# Design review of a nanobody against bacterial ubiquitinyl hydrolase 1

The nanobody covers a helical face of bacterial ubiquitinyl hydrolase 1 and an adjoining loop, a surface that mixes hydrophobic side chains with charged ones, mostly glutamates. Each effect reported here comes from assessing a predicted interface, so structures and outcomes alike are computed, not measured.

Target sequence: MRLWHSELIPFLPKSQLLAQWRELNSIFKKQDQHILINYIYEYPKEDLYCYTALVLEEMRNRHINIRTIDKMEHYFENVQPSSIYEPFKQHHDIQYLTICYFNLLEKYIRGQKDFTSDQFENLKHFYEEKKEQLN

Starting nanobody: QLQLVESGGGLVQAGGSMRLSCAASGSVSAPLQGWHRQAPGKQRELVAAIMLDKTNYDDSVKGRFTISRDNTKNTVYLQMNSLKVEDTAVYYCARTYFGSGGKTYWGQGTQVTVSS

Folding the sequences together gives this model.
Amino acid sequence: MRLWHSELIPFLPKSQLLAQWRELNSIFKKQDQHILINYIYEYPKEDLYCYTALVLEEMRNRHINIRTIDKMEHYFENVQPSSIYEPFKQHHDIQYLTICYFNLLEKYIRGQKDFTSDQFENLKHFYEEKKEQLN
Amino acid sequence: QLQLVESGGGLVQAGGSMRLSCAASGSVSAPLQGWHRQAPGKQRELVAAIMLDKTNYDDSVKGRFTISRDNTKNTVYLQMNSLKVEDTAVYYCARTYFGSGGKTYWGQGTQVTVSS
């Protein structure tokens, strides 16, 4: 269980995007404790809300049906939307982006279902541009 | 590439109503959508925002303005009721992508003029 770097959401293969939505719903219901995600509880709920919005907007852009949002609505009932916001900004840094990129690279090399060569090339191009900007 | 086009502005009497529309073309995951306005000599300010099903309004427009969206038309609306002269401004729709420093896509703006 992990949250992919927020900037990688548009580049996820469909199976990983759907898995991310499922894992978010588990967090909404059970507030899961896991070494790779526990940092999210140190941020305001607005961070996770914005992260969830990235996932759902990407699902909507891909015409993926969203059947139920009741756990999300309950979890965030007292949250207001942010005008401009980078969810988990300190944790989702260049080092975390690099870790996430190489995890996705391994999945692609191993023949991850739904990960086309075009999707991977888009991801690779984004990562290389992002890394170059920070040097 | 995301492009935003506002429509529906114009001249209206104080106390009147007007609906602005913002149609989007292109495909960018920009989950925060909203309306801003810029009065003469002032900075652009947030008027209303929507993300998923939640809305937020500037205190000056609460109860008078309503933001909504139609995902099938990729369009965001601003319903403005009980308009005041102080609402006179250029209104801009905006969509915000949260990645890498954040990026906001702006429309060209539409003039709203409220006469007394």

Numbering runs sequentially along each chain and follows no antibody scheme. At the start, CDR1 crosses target A53, L54 and E57, CDR2 gathers around target Y49, and CDR3 reaches the target loop from Y85 to P87. Each variant is built on and compared with the template, meaning the best design so far.

Variant 1. V28S+A30F+N56Q is computed to be roughly neutral, and the template stays. In CDR1, positions 28 and 30 only graze target N61 and E57, respectively, with either side chain, so the added phenylalanine finds little to pack against. In CDR2, Q56 rests on target P81 as the asparagine does. Binder F98 loses its contact with target P87.

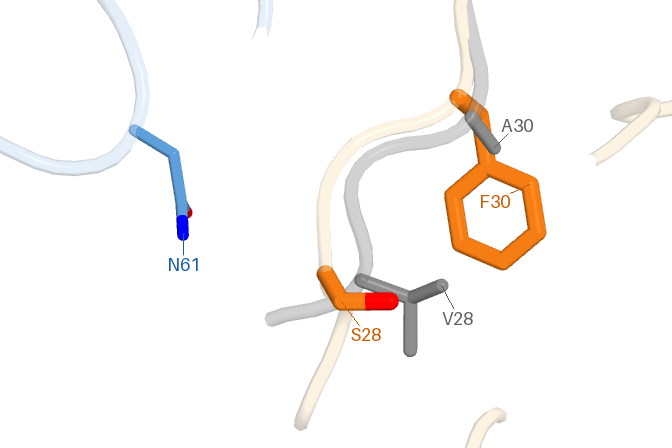
V28S and A30F are shown with target N61, with old side chains in gray, new ones in orange and the target in blue. These views use one predicted model apiece and draw its polar contacts as dashes; the description keeps to bonds found in a majority of the models.

Variant 2. Q33K+M51L+G99A is computed to be favorable and becomes the template. In CDR1, Q33 hardly reaches target E57, whereas K33 forms a salt bridge with it, despite the nearby positive charge of target R60. In CDR2, L51 keeps the backbone hydrogen bond to target Y49 and the packing against Y49 and A53, but gives up C50 and P81. In CDR3, A99 turns a glancing contact with target E7 into packing. The salt bridge is a plausible contributor, but no substitution is tested alone.

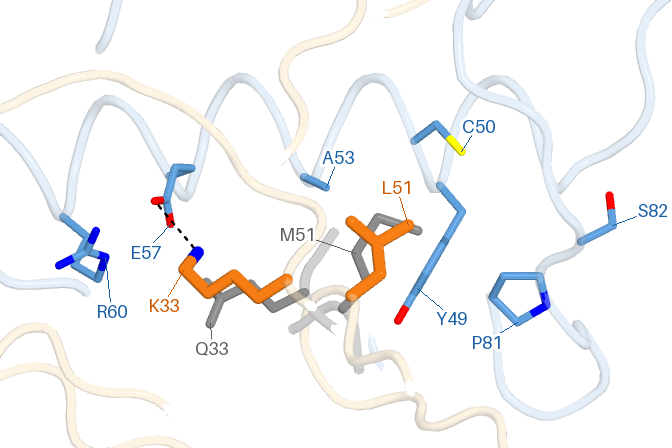
M51L and Q33K are shown with target Y49, C50, A53, E57, R60 and P81.

Variant 3. V28R+P31N+K54W is computed to be strongly unfavorable. In the template, binder V28 brushes target N61, binder P31 lies against target A53, L54 and E57, and K54 in CDR2 rests on target Y49 and P81 while hydrogen bonding to the backbone of F76 and V79. Tryptophan is unlikely to reproduce the bonds of a lysine amine. The variant cannot be placed reliably on the target, however, so the cause remains open.

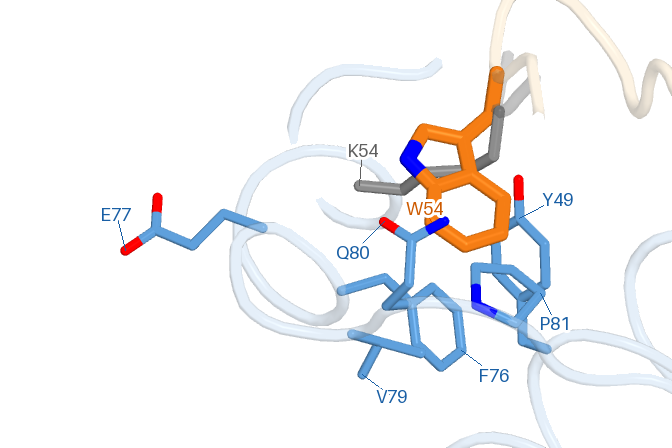
K54W is laid onto the template's pose beside target Y49, F76, V79 and P81.

Variant 4. For P31M, the computed effect is strongly unfavorable. Methionine holds no stable contact with the target, giving up the proline's seat on A53, L54 and E57. Binder A30 takes over part of that patch, but binder S29 loses its hydrogen bond to target E58, and binder Y97 leaves target P10 and L54. The compact, rigid proline probably both fits the helix surface and shapes CDR1.

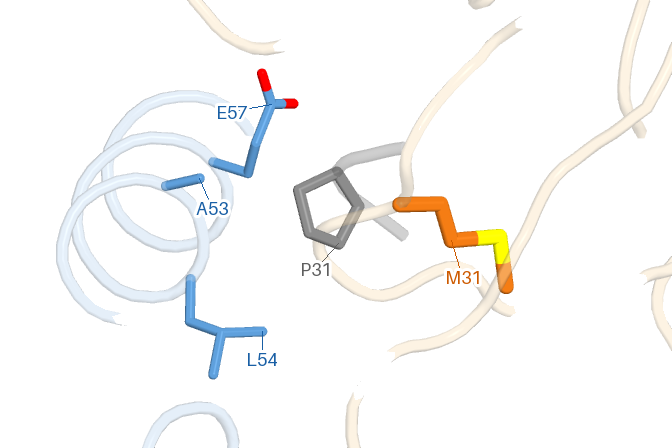
P31M is shown with target A53, L54 and E57.

Variant 5. A30S is computed to be unfavorable. Both side chains merely skim target E57, so the direct contact does not explain the result. Binder S29, Y97 and framework N71 lose their contacts with target E58, L54 and R60, respectively, which suggests an indirect effect on how the nanobody sits.

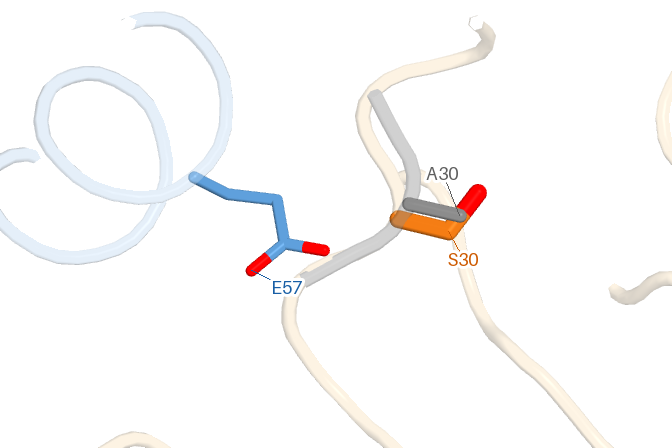
A30S is shown with target E57.

Variant 6. With F98G, the computed outcome is unfavorable. This CDR3 phenylalanine nestles among target C50, L54, Y85 and P87, spanning helix and loop. Glycine offers only a main-chain hydrogen bond with target Y85. Other contacts come and go, but the gains apparently cannot replace an aromatic ring on a hydrophobic patch.

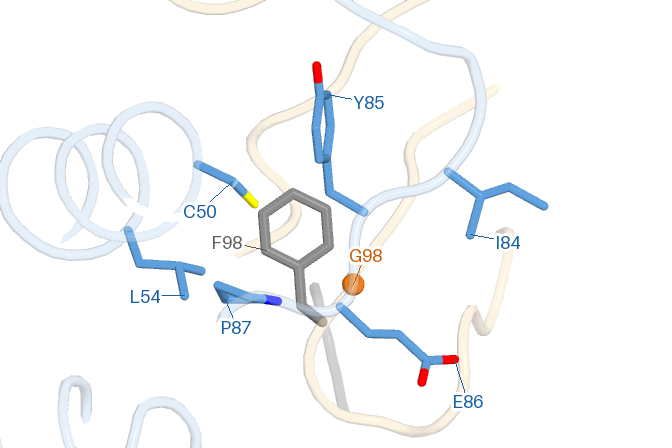
F98G is shown with target C50, L54, Y85 and P87.

Variant 7. S100G is computed to be favorable and is carried forward. The serine in CDR3 hydrogen bonds to target K130, while the glycine bonds through its backbone to target E86. Glycine's conformational freedom may let the loop turn more comfortably toward that glutamate.

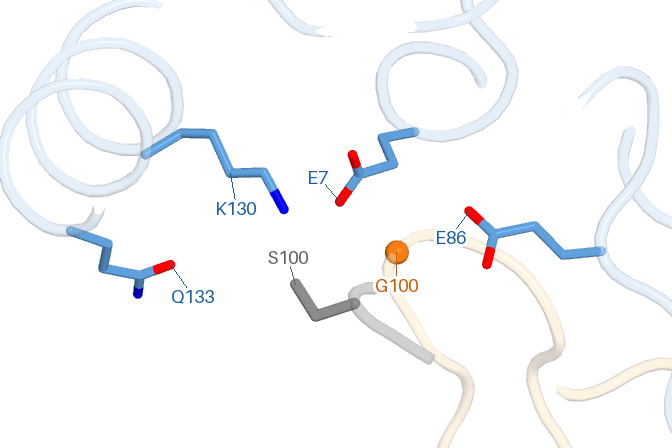
S100G is shown with target E7, E86 and K130.

Variant 8. The combination P31W+F98H+G101N is computed to be highly unfavorable, and the nanobody shifts on the target. Of the proline's partners, W31 retains only target L54. H98 hydrogen bonds to target S6 and still meets L54 and P87, but leaves C50, I84 and Y85. N101 loses the glycine's backbone bond to target E86. With CDR1 and CDR3 disturbed together, the cost cannot be assigned to one substitution.

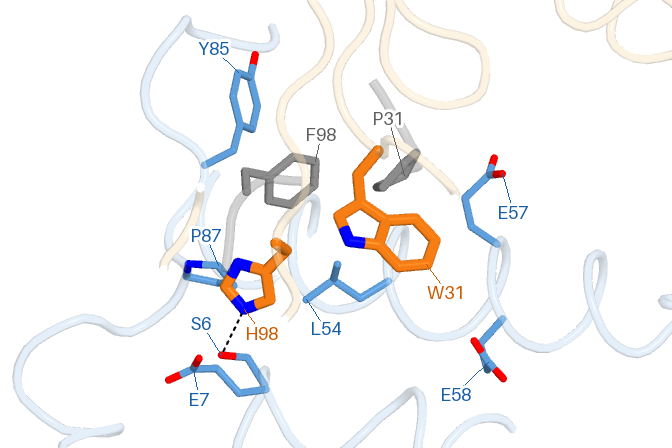
F98H and P31W are shown with target S6, E7, L54, E57, Y85 and P87.

Variant 9. G100K is computed to be unfavorable. Lysine preserves the backbone hydrogen bond to target E86 without adding a salt bridge, and binder T55 gains a backbone bond to target Q80. These contacts do not account for the decline. The loop may simply prefer glycine's flexibility.

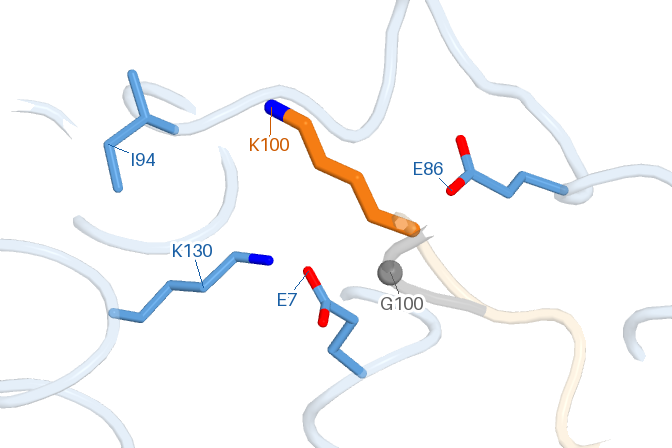
G100K is shown with target E7, E86, I94 and K130.

Variant 10. P31H has a strongly unfavorable computed effect. Histidine finds no lasting contact in place of the proline's packing against target A53, L54 and E57. Losses spread across all three CDRs, as binder L32, L52 and Y97 part from target I84, T52 and L54, respectively. This fits the idea that proline helps seat the wider interface.

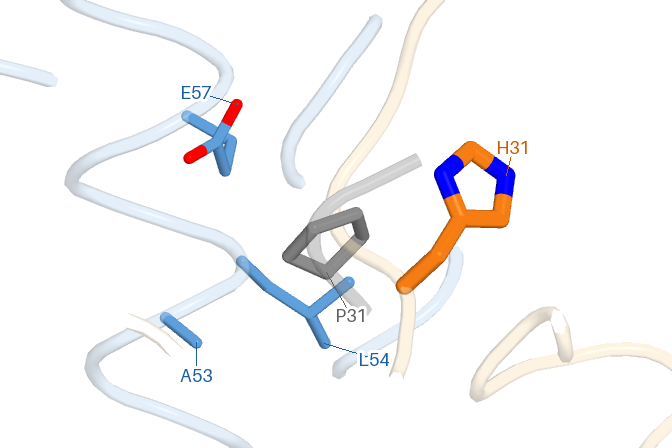
P31H is shown with target A53, L54 and E57.

Variant 11. D53F is computed to be favorable and joins the template. The CDR2 aspartate hydrogen bonds to target Y49 but puts a negative charge near target E73. Phenylalanine trades those bonds for packing against target Y49, M72, E73 and F76, probably relieving repulsion while covering a largely nonpolar patch. Binder L51 and A99 also gain contacts with target I84 and E86, respectively, while binder L52 releases target M72.

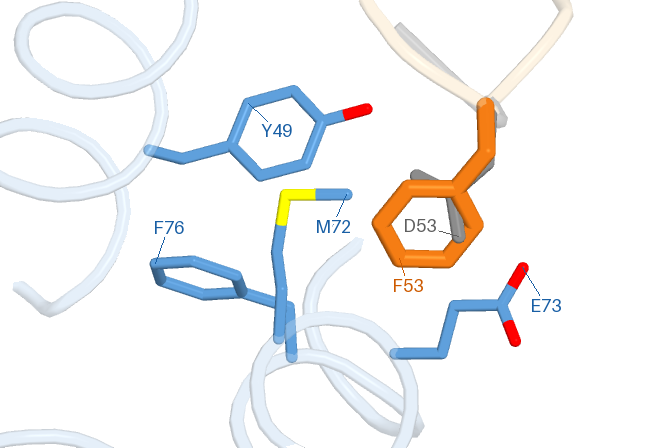
D53F is shown with target Y49, M72, E73 and F76.

Variant 12. For F53G, the computed result is strongly unfavorable. The ring's packing against target Y49, M72, E73 and F76 disappears, and glycine makes no steady contact of its own. Binder L32 and L51 both lose target I84. Since glycine is also uncharged, the benefit of phenylalanine likely depends on its packing and goes beyond removing the aspartate's charge.

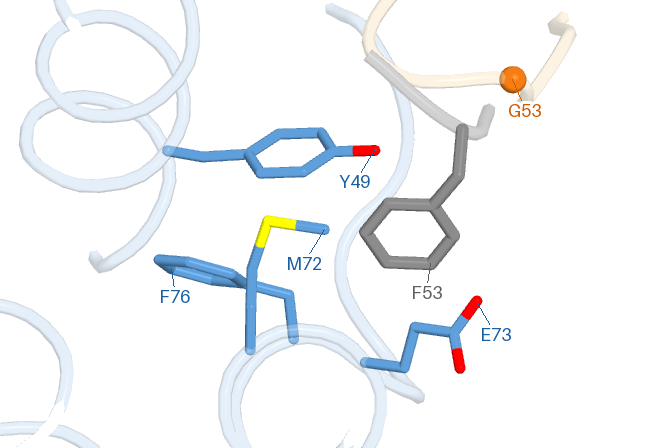
F53G is shown with target Y49, M72, E73 and F76.

Variant 13. P31W on its own is computed to be very unfavorable. Tryptophan leaves target A53 and L54 and only grazes E57. The salt bridge from binder K33 to target E57 breaks, and binder L51 and L52 lose target I84 and T52. A larger hydrophobic surface seems no replacement for proline's shape and backbone constraint.

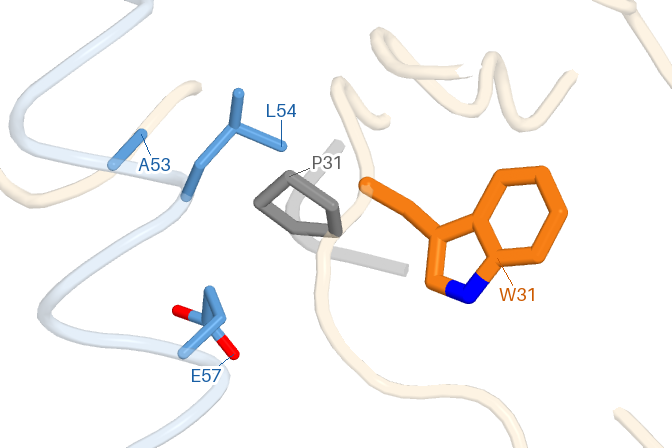
P31W is shown with target A53, L54 and E57.

Variant 14. G100Y is computed to be unfavorable. Tyrosine makes only marginal contact with target E7 and E86, and the glycine's backbone bond to E86 is gone. Binder F98 also loses its main-chain bond with that glutamate, and binder A99 its packing against it. Serine, lysine and tyrosine all trail glycine, suggesting that this turn works best without a side chain.

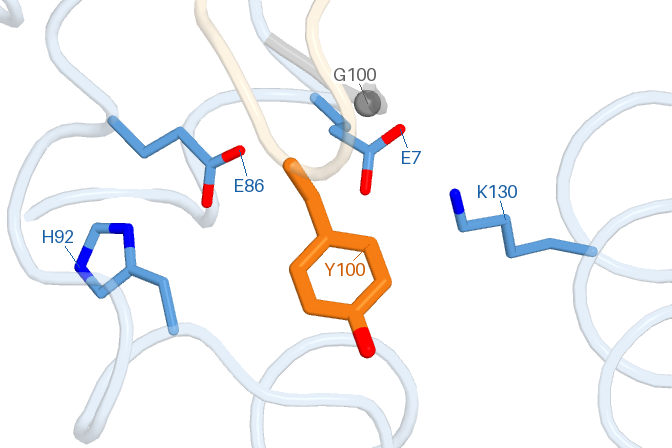
G100Y is shown with target E7, E86, H92 and K130.

Variant 15. Together, V28T+K33D+Y97V is computed to be strongly unfavorable. T28 remains peripheral, brushing target E57 instead of N61. D33 forfeits the salt bridge to target E57, whose charge it now shares, and the shorter V97 in CDR3 loses the tyrosine's contact with target L54. Binder P31 also slips off target A53 and L54. Any of these losses could matter, and their shares cannot be separated.

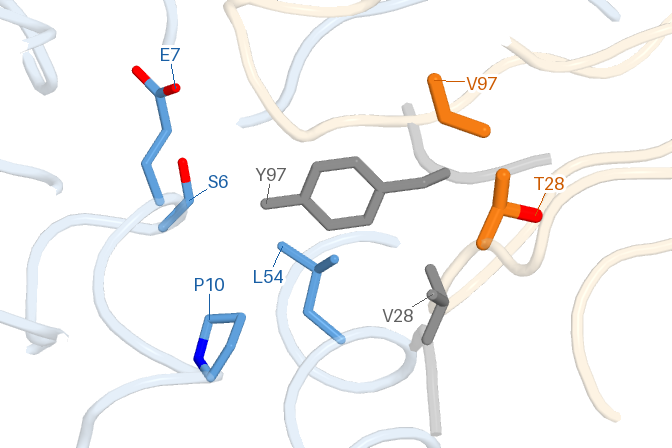
Y97V and V28T are shown with target S6, E7, P10 and L54.

The best design overall is variant 11, which carries Q33K+M51L+D53F+G99A+S100G. It is computed to be far more favorable than the starting nanobody, and its interface is predicted with confidence.

Final sequence: QLQLVESGGGLVQAGGSMRLSCAASGSVSAPLKGWHRQAPGKQRELVAAILLFKTNYDDSVKGRFTISRDNTKNTVYLQMNSLKVEDTAVYYCARTYFAGGGKTYWGQGTQVTVSS

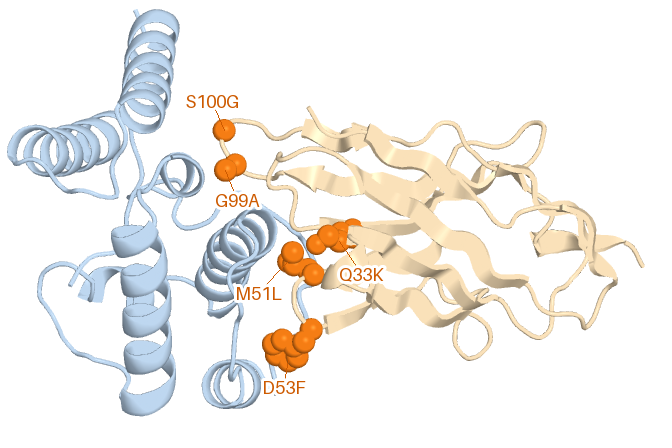
The final complex is shown with the target in pale blue, the binder in pale orange and the side chains that differ from the start as orange spheres.

The predictions favor a binder that covers this target's hydrophobic patches with closely fitting side chains. Binder position 31 needs proline against target A53, L54 and E57. Phenylalanine suits position 53, against target Y49, M72, E73 and F76, and position 98, between target C50, L54 and the loop around Y85. Position 100 does best as glycine, with its backbone bonded to target E86. Binder K33, paired with target E57, is worth keeping along with L51 and A99, though these are supported only as a group. Binder K54 and Y97 also contact the target, but neither is varied alone.

The predictions argue against replacing binder P31, stripping the ring from position 53 or 98, adding a side chain at 100 or placing serine at 30. They also suggest keeping acidic side chains away from target E73 and, less certainly, E57.